# Side-chain substitutions in a minibinder against a bacterial clan AA aspartic protease

The target was a bacterial clan AA aspartic protease, or possibly one domain of it.

Target sequence: MIRGEEKSMGRFSVEIDLANDGDLVRASASLITPDQVRRERVRGVVDSGATRLVIPEAVARRLGLEMSGTTQVRYADGRLAVRPIARRISLSYGGRESVFNAIVEPGRESVLIGAIVMEDLDLLIDCTGQRLVPRDPKQIISEVE

Starting minibinder sequence: SEEEAYERLAEILNNGSLEEYIKALKEFAKKKIEKAGYKPLDYNSPRIQRLLRRSAVRQLKNVDDYEEAIEAGKRLVEKLKRIAQ

In silico complex, binder last:
Amino acid sequence: MIRGEEKSMGRFSVEIDLANDGDLVRASASLITPDQVRRERVRGVVDSGATRLVIPEAVARRLGLEMSGTTQVRYADGRLAVRPIARRISLSYGGRESVFNAIVEPGRESVLIGAIVMEDLDLLIDCTGQRLVPRDPKQIISEVE
Amino acid sequence: SEEEAYERLAEILNNGSLEEYIKALKEFAKKKIEKAGYKPLDYNSPRIQRLLRRSAVRQLKNVDDYEEAIEAGKRLVEKLKRIAQ
């Protein structure tokens, strides 16, 4: 859900790597070769006002993701819609990786990176630098400076 | 009831913000701990807030899996019971 709060640094984009996690599992079991894993490097918009990972329908199809189940989504303007769920998407950024399900949105051009992605990968939003930075005890002092 | 509490969490799972879900999860866990007769916990402590947040993220990343949300909630409550001992 997007609240439309844009007064601070607003939104910015990063590049992320997506893969079909099912393909990754099959490759690790030698059922397919590593080059058969469906992968894409895409632009993702970081939005702290959004909760979930949202992906374009075209990206979900090119990655061959299972689309099963639906969810209701609320947009910032109060509009409601029912959207399919893409399952088991491997997302990598900054040497960190995790698997998510995502809301699939037709007509969308970029991935939307919501709060749960940043929390799960233990990433902080650097609003001034417009980037995602890892949480690191050795770098805590430099972050406050 | 407990089933009604789980159903409320499922509704927030789809339509709420992360912070709204963490708040609801806290109230759910608090009621379960109190009903089980354990001593009150400090839910504002950093340790318990981290457990709540991690559980909420795990539930939300699996998207609309009501049964998975229940299992994650049960695991959270078991961890909190161990702290309350």

All structures and effects on binding described here were computed rather than measured.

## 1. N14→E/E20→D/V57→L

The binder mutant N14→E/E20→D/V57→L was predicted to bind worse than the starting design, which served as the reference. In that design, binder N14 in helix 1 hydrogen-bonded to target T71, binder V57 in helix 3 lay against target E119 and D120, and binder E20 in helix 2 had no persistent partner. The mutant could not be placed reliably on the target, and no single substitution could be blamed.

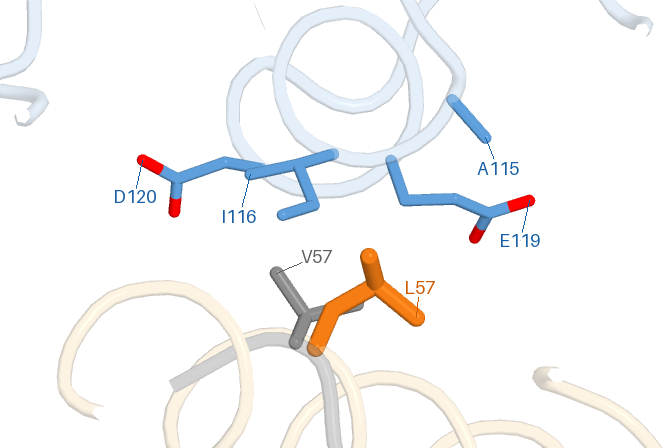
Binder V57→L, with the old side chain in gray, the new one in orange, and target A115, I116, E119 and D120 in blue. Dashes in these pictures mark polar contacts in a single prediction; the text follows the consensus of the predictions, so the two can differ.

## 2. L13→A

Predicted affinity increased with L13→A, in helix 1. The leucine had hydrogen-bonded through its backbone to target R52, which the alanine only grazed. Elsewhere, binder L18 gained packing against target A115, while binder N62 lost a backbone hydrogen bond to target N101. The smaller side chain may have let the neighbouring segment settle more closely on the target. This mutant became the reference.

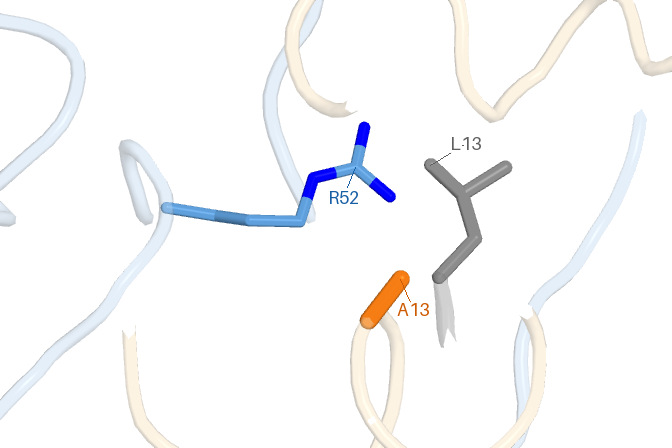
Binder L13→A beside target R52.

## 3. L60→Q

The helix 3 substitution L60→Q was inferior to the reference by the score. Leucine had rested against target T51 and I116, whereas glutamine kept only the I116 contact. A polar amide is costly to bury without a hydrogen-bond partner, so this patch probably suited a hydrocarbon side chain better.

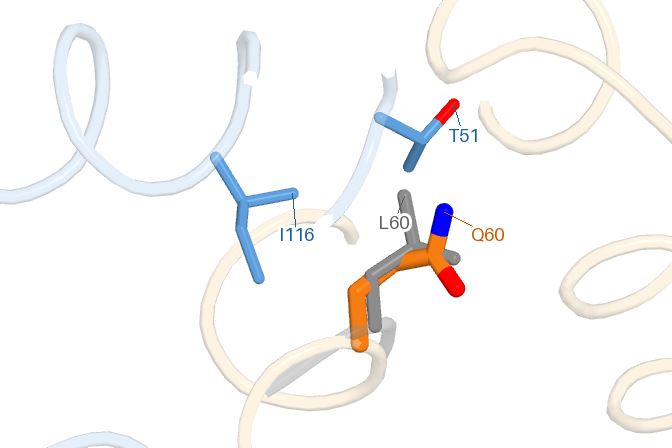
Binder L60→Q with target T51 and I116.

## 4. Q59→H

With Q59→H, also in helix 3, predicted affinity decreased. Neither glutamine nor histidine made a lasting contact with the target, so the interface offered no explanation. The substitution was not retained.

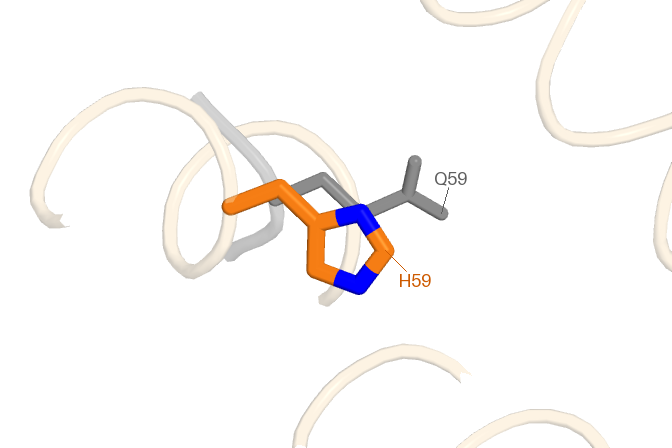
Binder Q59→H, with no target residue near enough to be drawn.

## 5. V57→L

On its own, V57→L gave a mutant that was predicted to bind worse than the reference. Valine had lain against target E119 and D120; leucine kept D120 but exchanged E119 for I116. New contacts appeared elsewhere: binder N14 hydrogen-bonded to target R52, and target E145 gained packing from binder R54 and a salt bridge from binder K79. These additions brought no net benefit, which suggested that the compact valine fitted this part of helix 3 better.

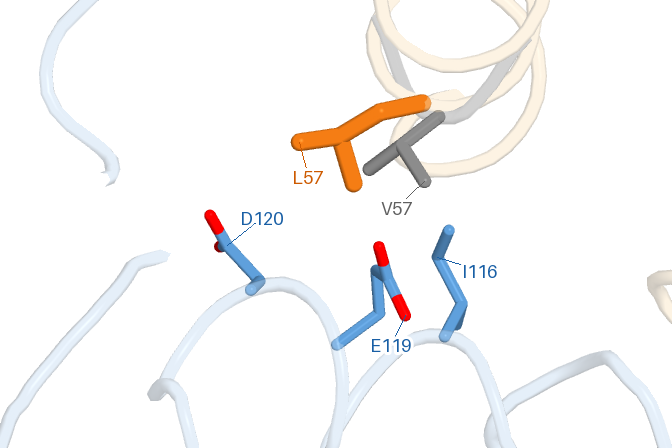
Binder V57→L with target I116, E119 and D120.

## 6. K61→Y

Predicted affinity decreased sharply with K61→Y, in helix 3. In the reference, the lysine hydrogen-bonded to target S98, lay against target F100 and D120, and formed a salt bridge with that aspartate. It thus used both its slender hydrocarbon stem and its polar tip. No dependable bound arrangement emerged for the mutant, perhaps because the site could not accommodate a broad, rigid ring.

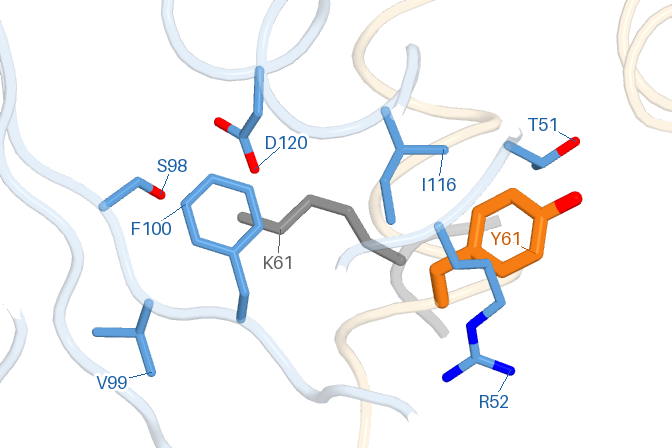
Binder K61→Y among target residues including S98, V99, F100, I116 and D120.

## 7. S1→G

The S1→G mutant, altered at the binder's amino terminus, was inferior by the score. This loop position had no stable contact with the target before or after, and the result had no evident cause at the interface.

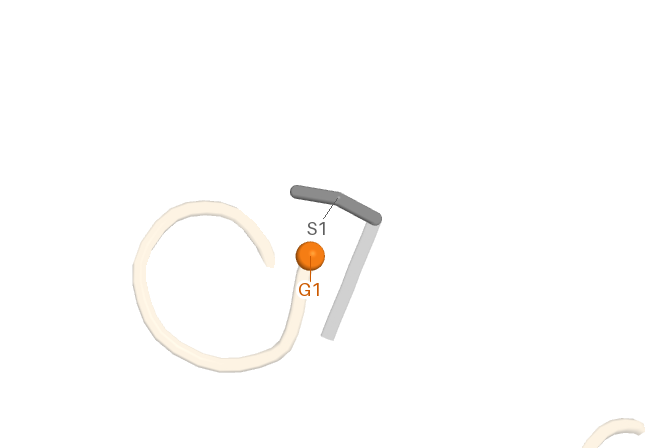
Binder S1→G, with the old binder superimposed on the new pose and no target residue close enough to show.

## 8. K61→S

The substitution K61→S produced a mutant predicted to bind far worse than the reference. Serine made a backbone hydrogen bond to target N101 but kept none of the lysine's contacts with target S98, F100 and D120. Hydrogen bonds from binder N14 to target T71 and from the binder G16 backbone to target T51 also disappeared, although binder V57 gained contact with target I116. Serine was probably too short to fill the site beside F100.

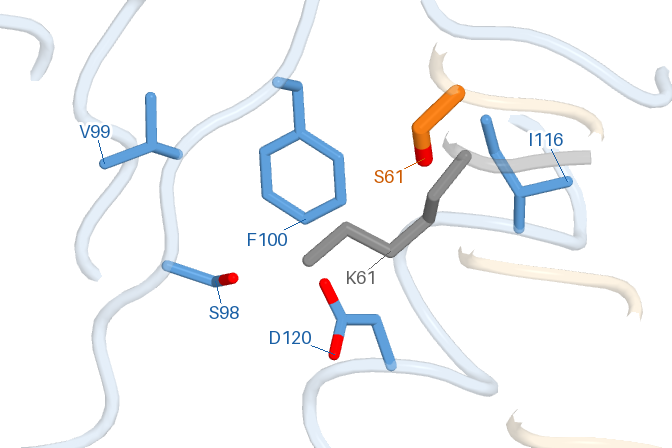
Binder K61→S with target S98, V99, F100, I116 and D120.

## 9. N15→R/L18→Q/D64→N

By the score, N15→R/L18→Q/D64→N was far inferior to the reference. Binder N15 in helix 1 had hydrogen-bonded to the backbone of target R74. Binder L18 in helix 2 had touched target A115 and E119 and bonded through its backbone to target T51. Binder D64, in a loop, had made a salt bridge with target R52, packing with I85 and a hydrogen bond with N101.

The mutant had no well-defined binding position. A positive charge near R74, a polar group in place of leucine and the loss of the charge facing R52 were all plausible causes, but could not be separated.

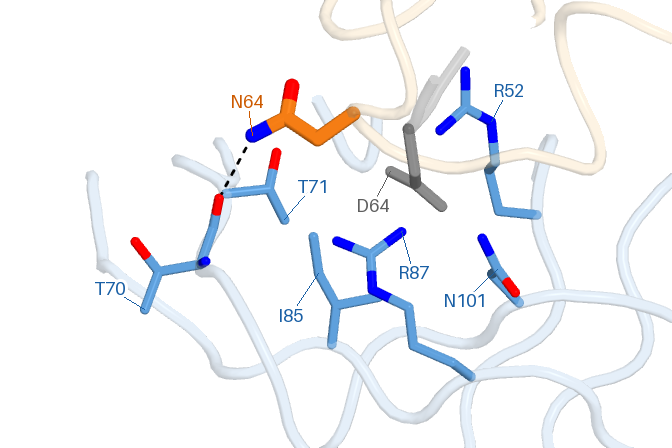
Binder D64→N with target R52, T70, T71, I85, R87 and N101.

## 10. R53→K/K61→L/D64→N

A large decrease in predicted affinity followed R53→K/K61→L/D64→N. Each original residue had formed a salt bridge: binder R53 with target E119, binder K61 with target D120, and binder D64 with target R52. The substitutions shortened the first side chain and neutralized the other two. Poorer polar complementarity may have contributed, but the mutant's placement was too uncertain to reveal new contacts.

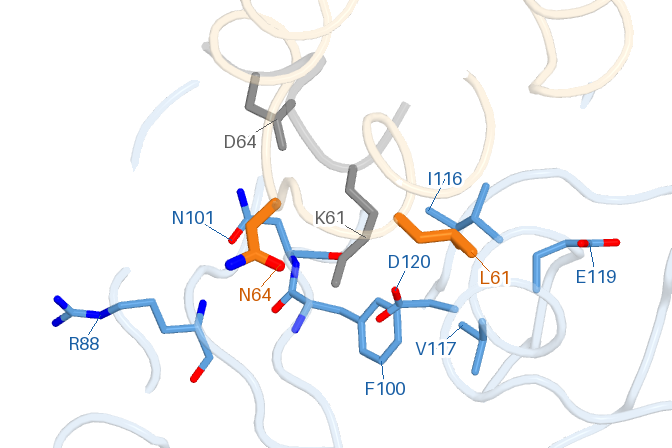
Binder K61→L/D64→N, overlaid on the earlier design's pose, with target residues including F100, N101, I116 and D120.

## 11. R53→A

The single mutant R53→A was predicted to bind much worse than the reference. From helix 3, the arginine had both lain against target E119 and formed a salt bridge with it, whereas alanine scarcely reached that residue. The size of the effect suggested that a long, positively charged side chain opposite this glutamate was an important anchor.

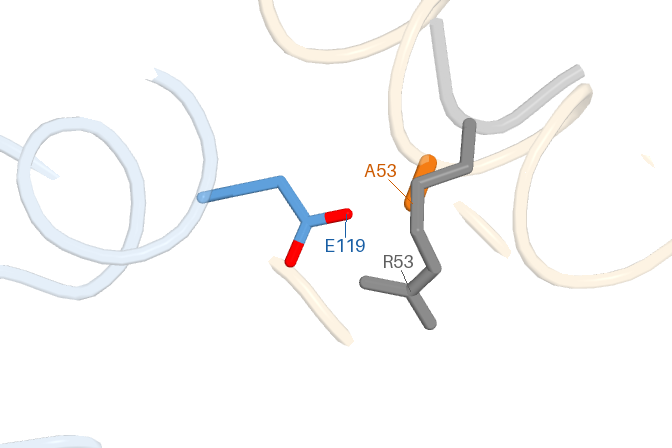
Binder R53→A opposite target E119.

## 12. E11→D/V63→I/R82→F

The combination E11→D/V63→I/R82→F was superior by the score and became the reference, with L13→A retained. In the loop after helix 3, valine had only brushed target R52, but isoleucine nestled against target R52, T71, I85, N101 and A102. Binder positions 11 (helix 1) and 82 (helix 4) made no sustained target contact in either form.

Hydrogen bonds were gained from binder N15 to target R74 and from the binder K61 backbone to target N101, while that from binder N14 to target T71 was lost. Fuller packing by the larger isoleucine was a plausible explanation, although no mutant isolated it.

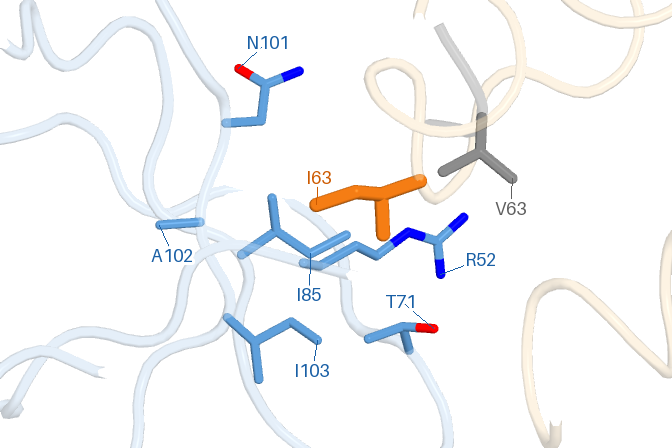
Binder V63→I with target R52, T71, I85, N101, A102 and I103.

## 13. G16→T

Predicted affinity decreased with G16→T, in the loop between helices 1 and 2. Both residues made a backbone hydrogen bond to target T51, but other contacts were rearranged. Binder N15, L60 and K61 lost hydrogen bonds to target R74, R52 and N101, respectively. Binder N14 regained target T71, and binder D64 regained its polar links to target R52 and N101. Glycine tolerates backbone angles that threonine disfavors, so strain in the loop was a possible cause.

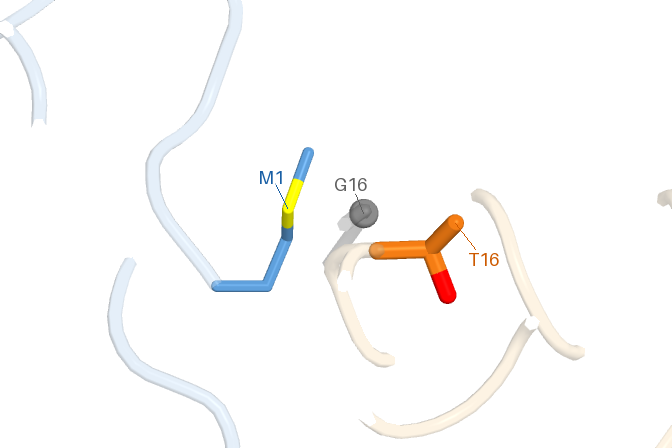
Binder G16→T with target M1.

## 14. K61→I/I63→M/D64→G

The mutant K61→I/I63→M/D64→G was predicted to bind far worse than the reference. Isoleucine at position 61 touched target F100, I116 and D120 and kept a backbone bond to N101, but lost the lysine's polar links to S98, V99 and D120. Methionine at 63 replaced broad packing with a backbone hydrogen bond to target R52. Glycine at 64 gave up packing with target I85 and a salt bridge with R87, leaving only glancing contacts.

The binder also moved on the target, and its L60 lost a backbone bond to target R52. Any of the substitutions could have contributed.

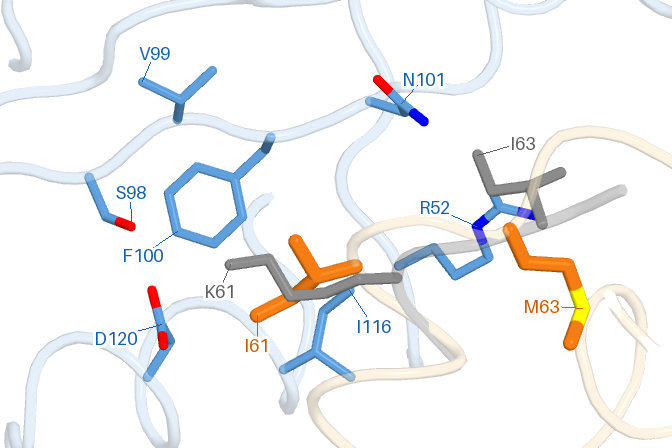
Binder K61→I/I63→M with target R52, S98, V99, F100, N101, I116 and D120.

## 15. K61→N

Predicted affinity was essentially unchanged by K61→N, and the reference kept its lysine. Asparagine gave up the salt bridge with target D120 and the hydrogen bonds to target S98 and V99. However, it lay against target F100 and I116, retained the backbone bond to target N101, and added a hydrogen bond to that residue's main chain.

Positive charge therefore appeared dispensable here, at least in this background. Set beside serine and tyrosine, both tested in an earlier reference, the result suggested a need for a polar side chain that could reach F100 without excessive bulk.

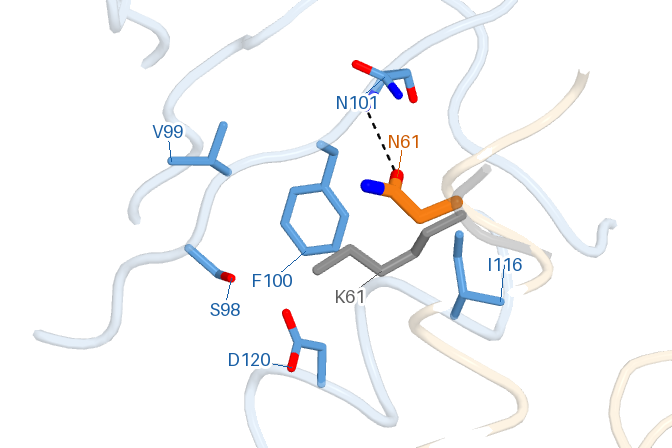
Binder K61→N with target S98, V99, F100, N101, I116 and D120.

## 16. L60→I

The L60→I mutant was predicted to bind better and became the reference. In the preceding one, leucine had touched target I116 and bonded through its backbone to target R52; isoleucine lost that bond but lay against both T51 and I116.

The binder shifted, so that its D11 formed a salt bridge with target R74 and its N14 gained packing and a hydrogen bond with target T71. Binder N15 and K61 lost hydrogen bonds to target R74 and N101, respectively, and binder V57 left target E119. Unlike glutamine, isoleucine kept the position nonpolar, and its different branching may have favored the new seating.

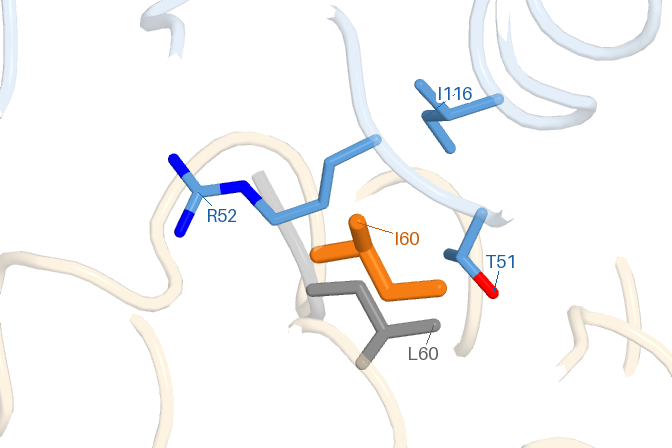
Binder L60→I with target T51, R52 and I116.

## The resulting design and the target's preferences

The best design carried E11→D/L13→A/L60→I/V63→I/R82→F. It was predicted to bind far better than the starting design, and its interface was modelled with confidence.

Final minibinder sequence: SEEEAYERLADIANNGSLEEYIKALKEFAKKKIEKAGYKPLDYNSPRIQRLLRRSAVRQIKNIDDYEEAIEAGKRLVEKLKFIAQ

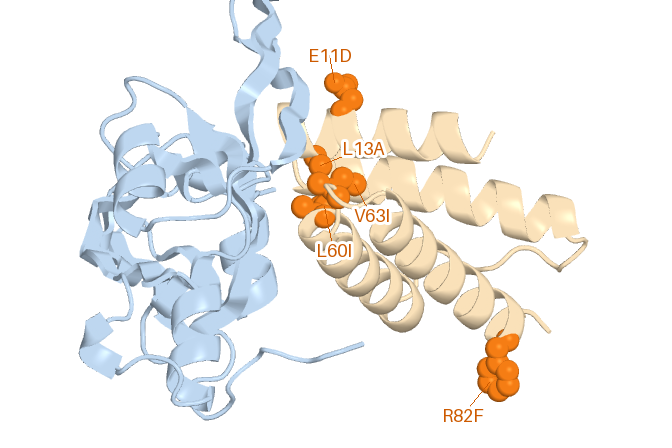
The whole final complex, with the target in pale blue, the binder in pale orange and side chains that differ from the start as orange spheres.

The predictions favored an interface anchored by binder helix 3. Its preferred residues were arginine at 53 opposite target E119, compact valine at 57 against target I116 and D120, and nonpolar isoleucine at 60 against target T51 and I116. Binder position 61 suited lysine or asparagine, each combining hydrogen bonding with packing against target F100.

In the following loop, binder D64 paired with target R52 and D65 with target R87. Isoleucine at 63 belonged to a favorable combination, although it was not among the final design's persistent contacts. On the other flank, the predictions favored alanine at 13 and glycine at 16. There, binder D11, N14 and N15 made polar contacts along target T71–R74, the backbone of binder residues 16–18 bonded to target T51, and binder L18 covered target A115 and E119.

The predictions most strongly disfavored truncating binder R53, placing a very small or aromatic residue at 61, and altering several engaged side chains in ways that removed salt bridges. They also disfavored glutamine at 60, leucine at 57 and threonine at 16.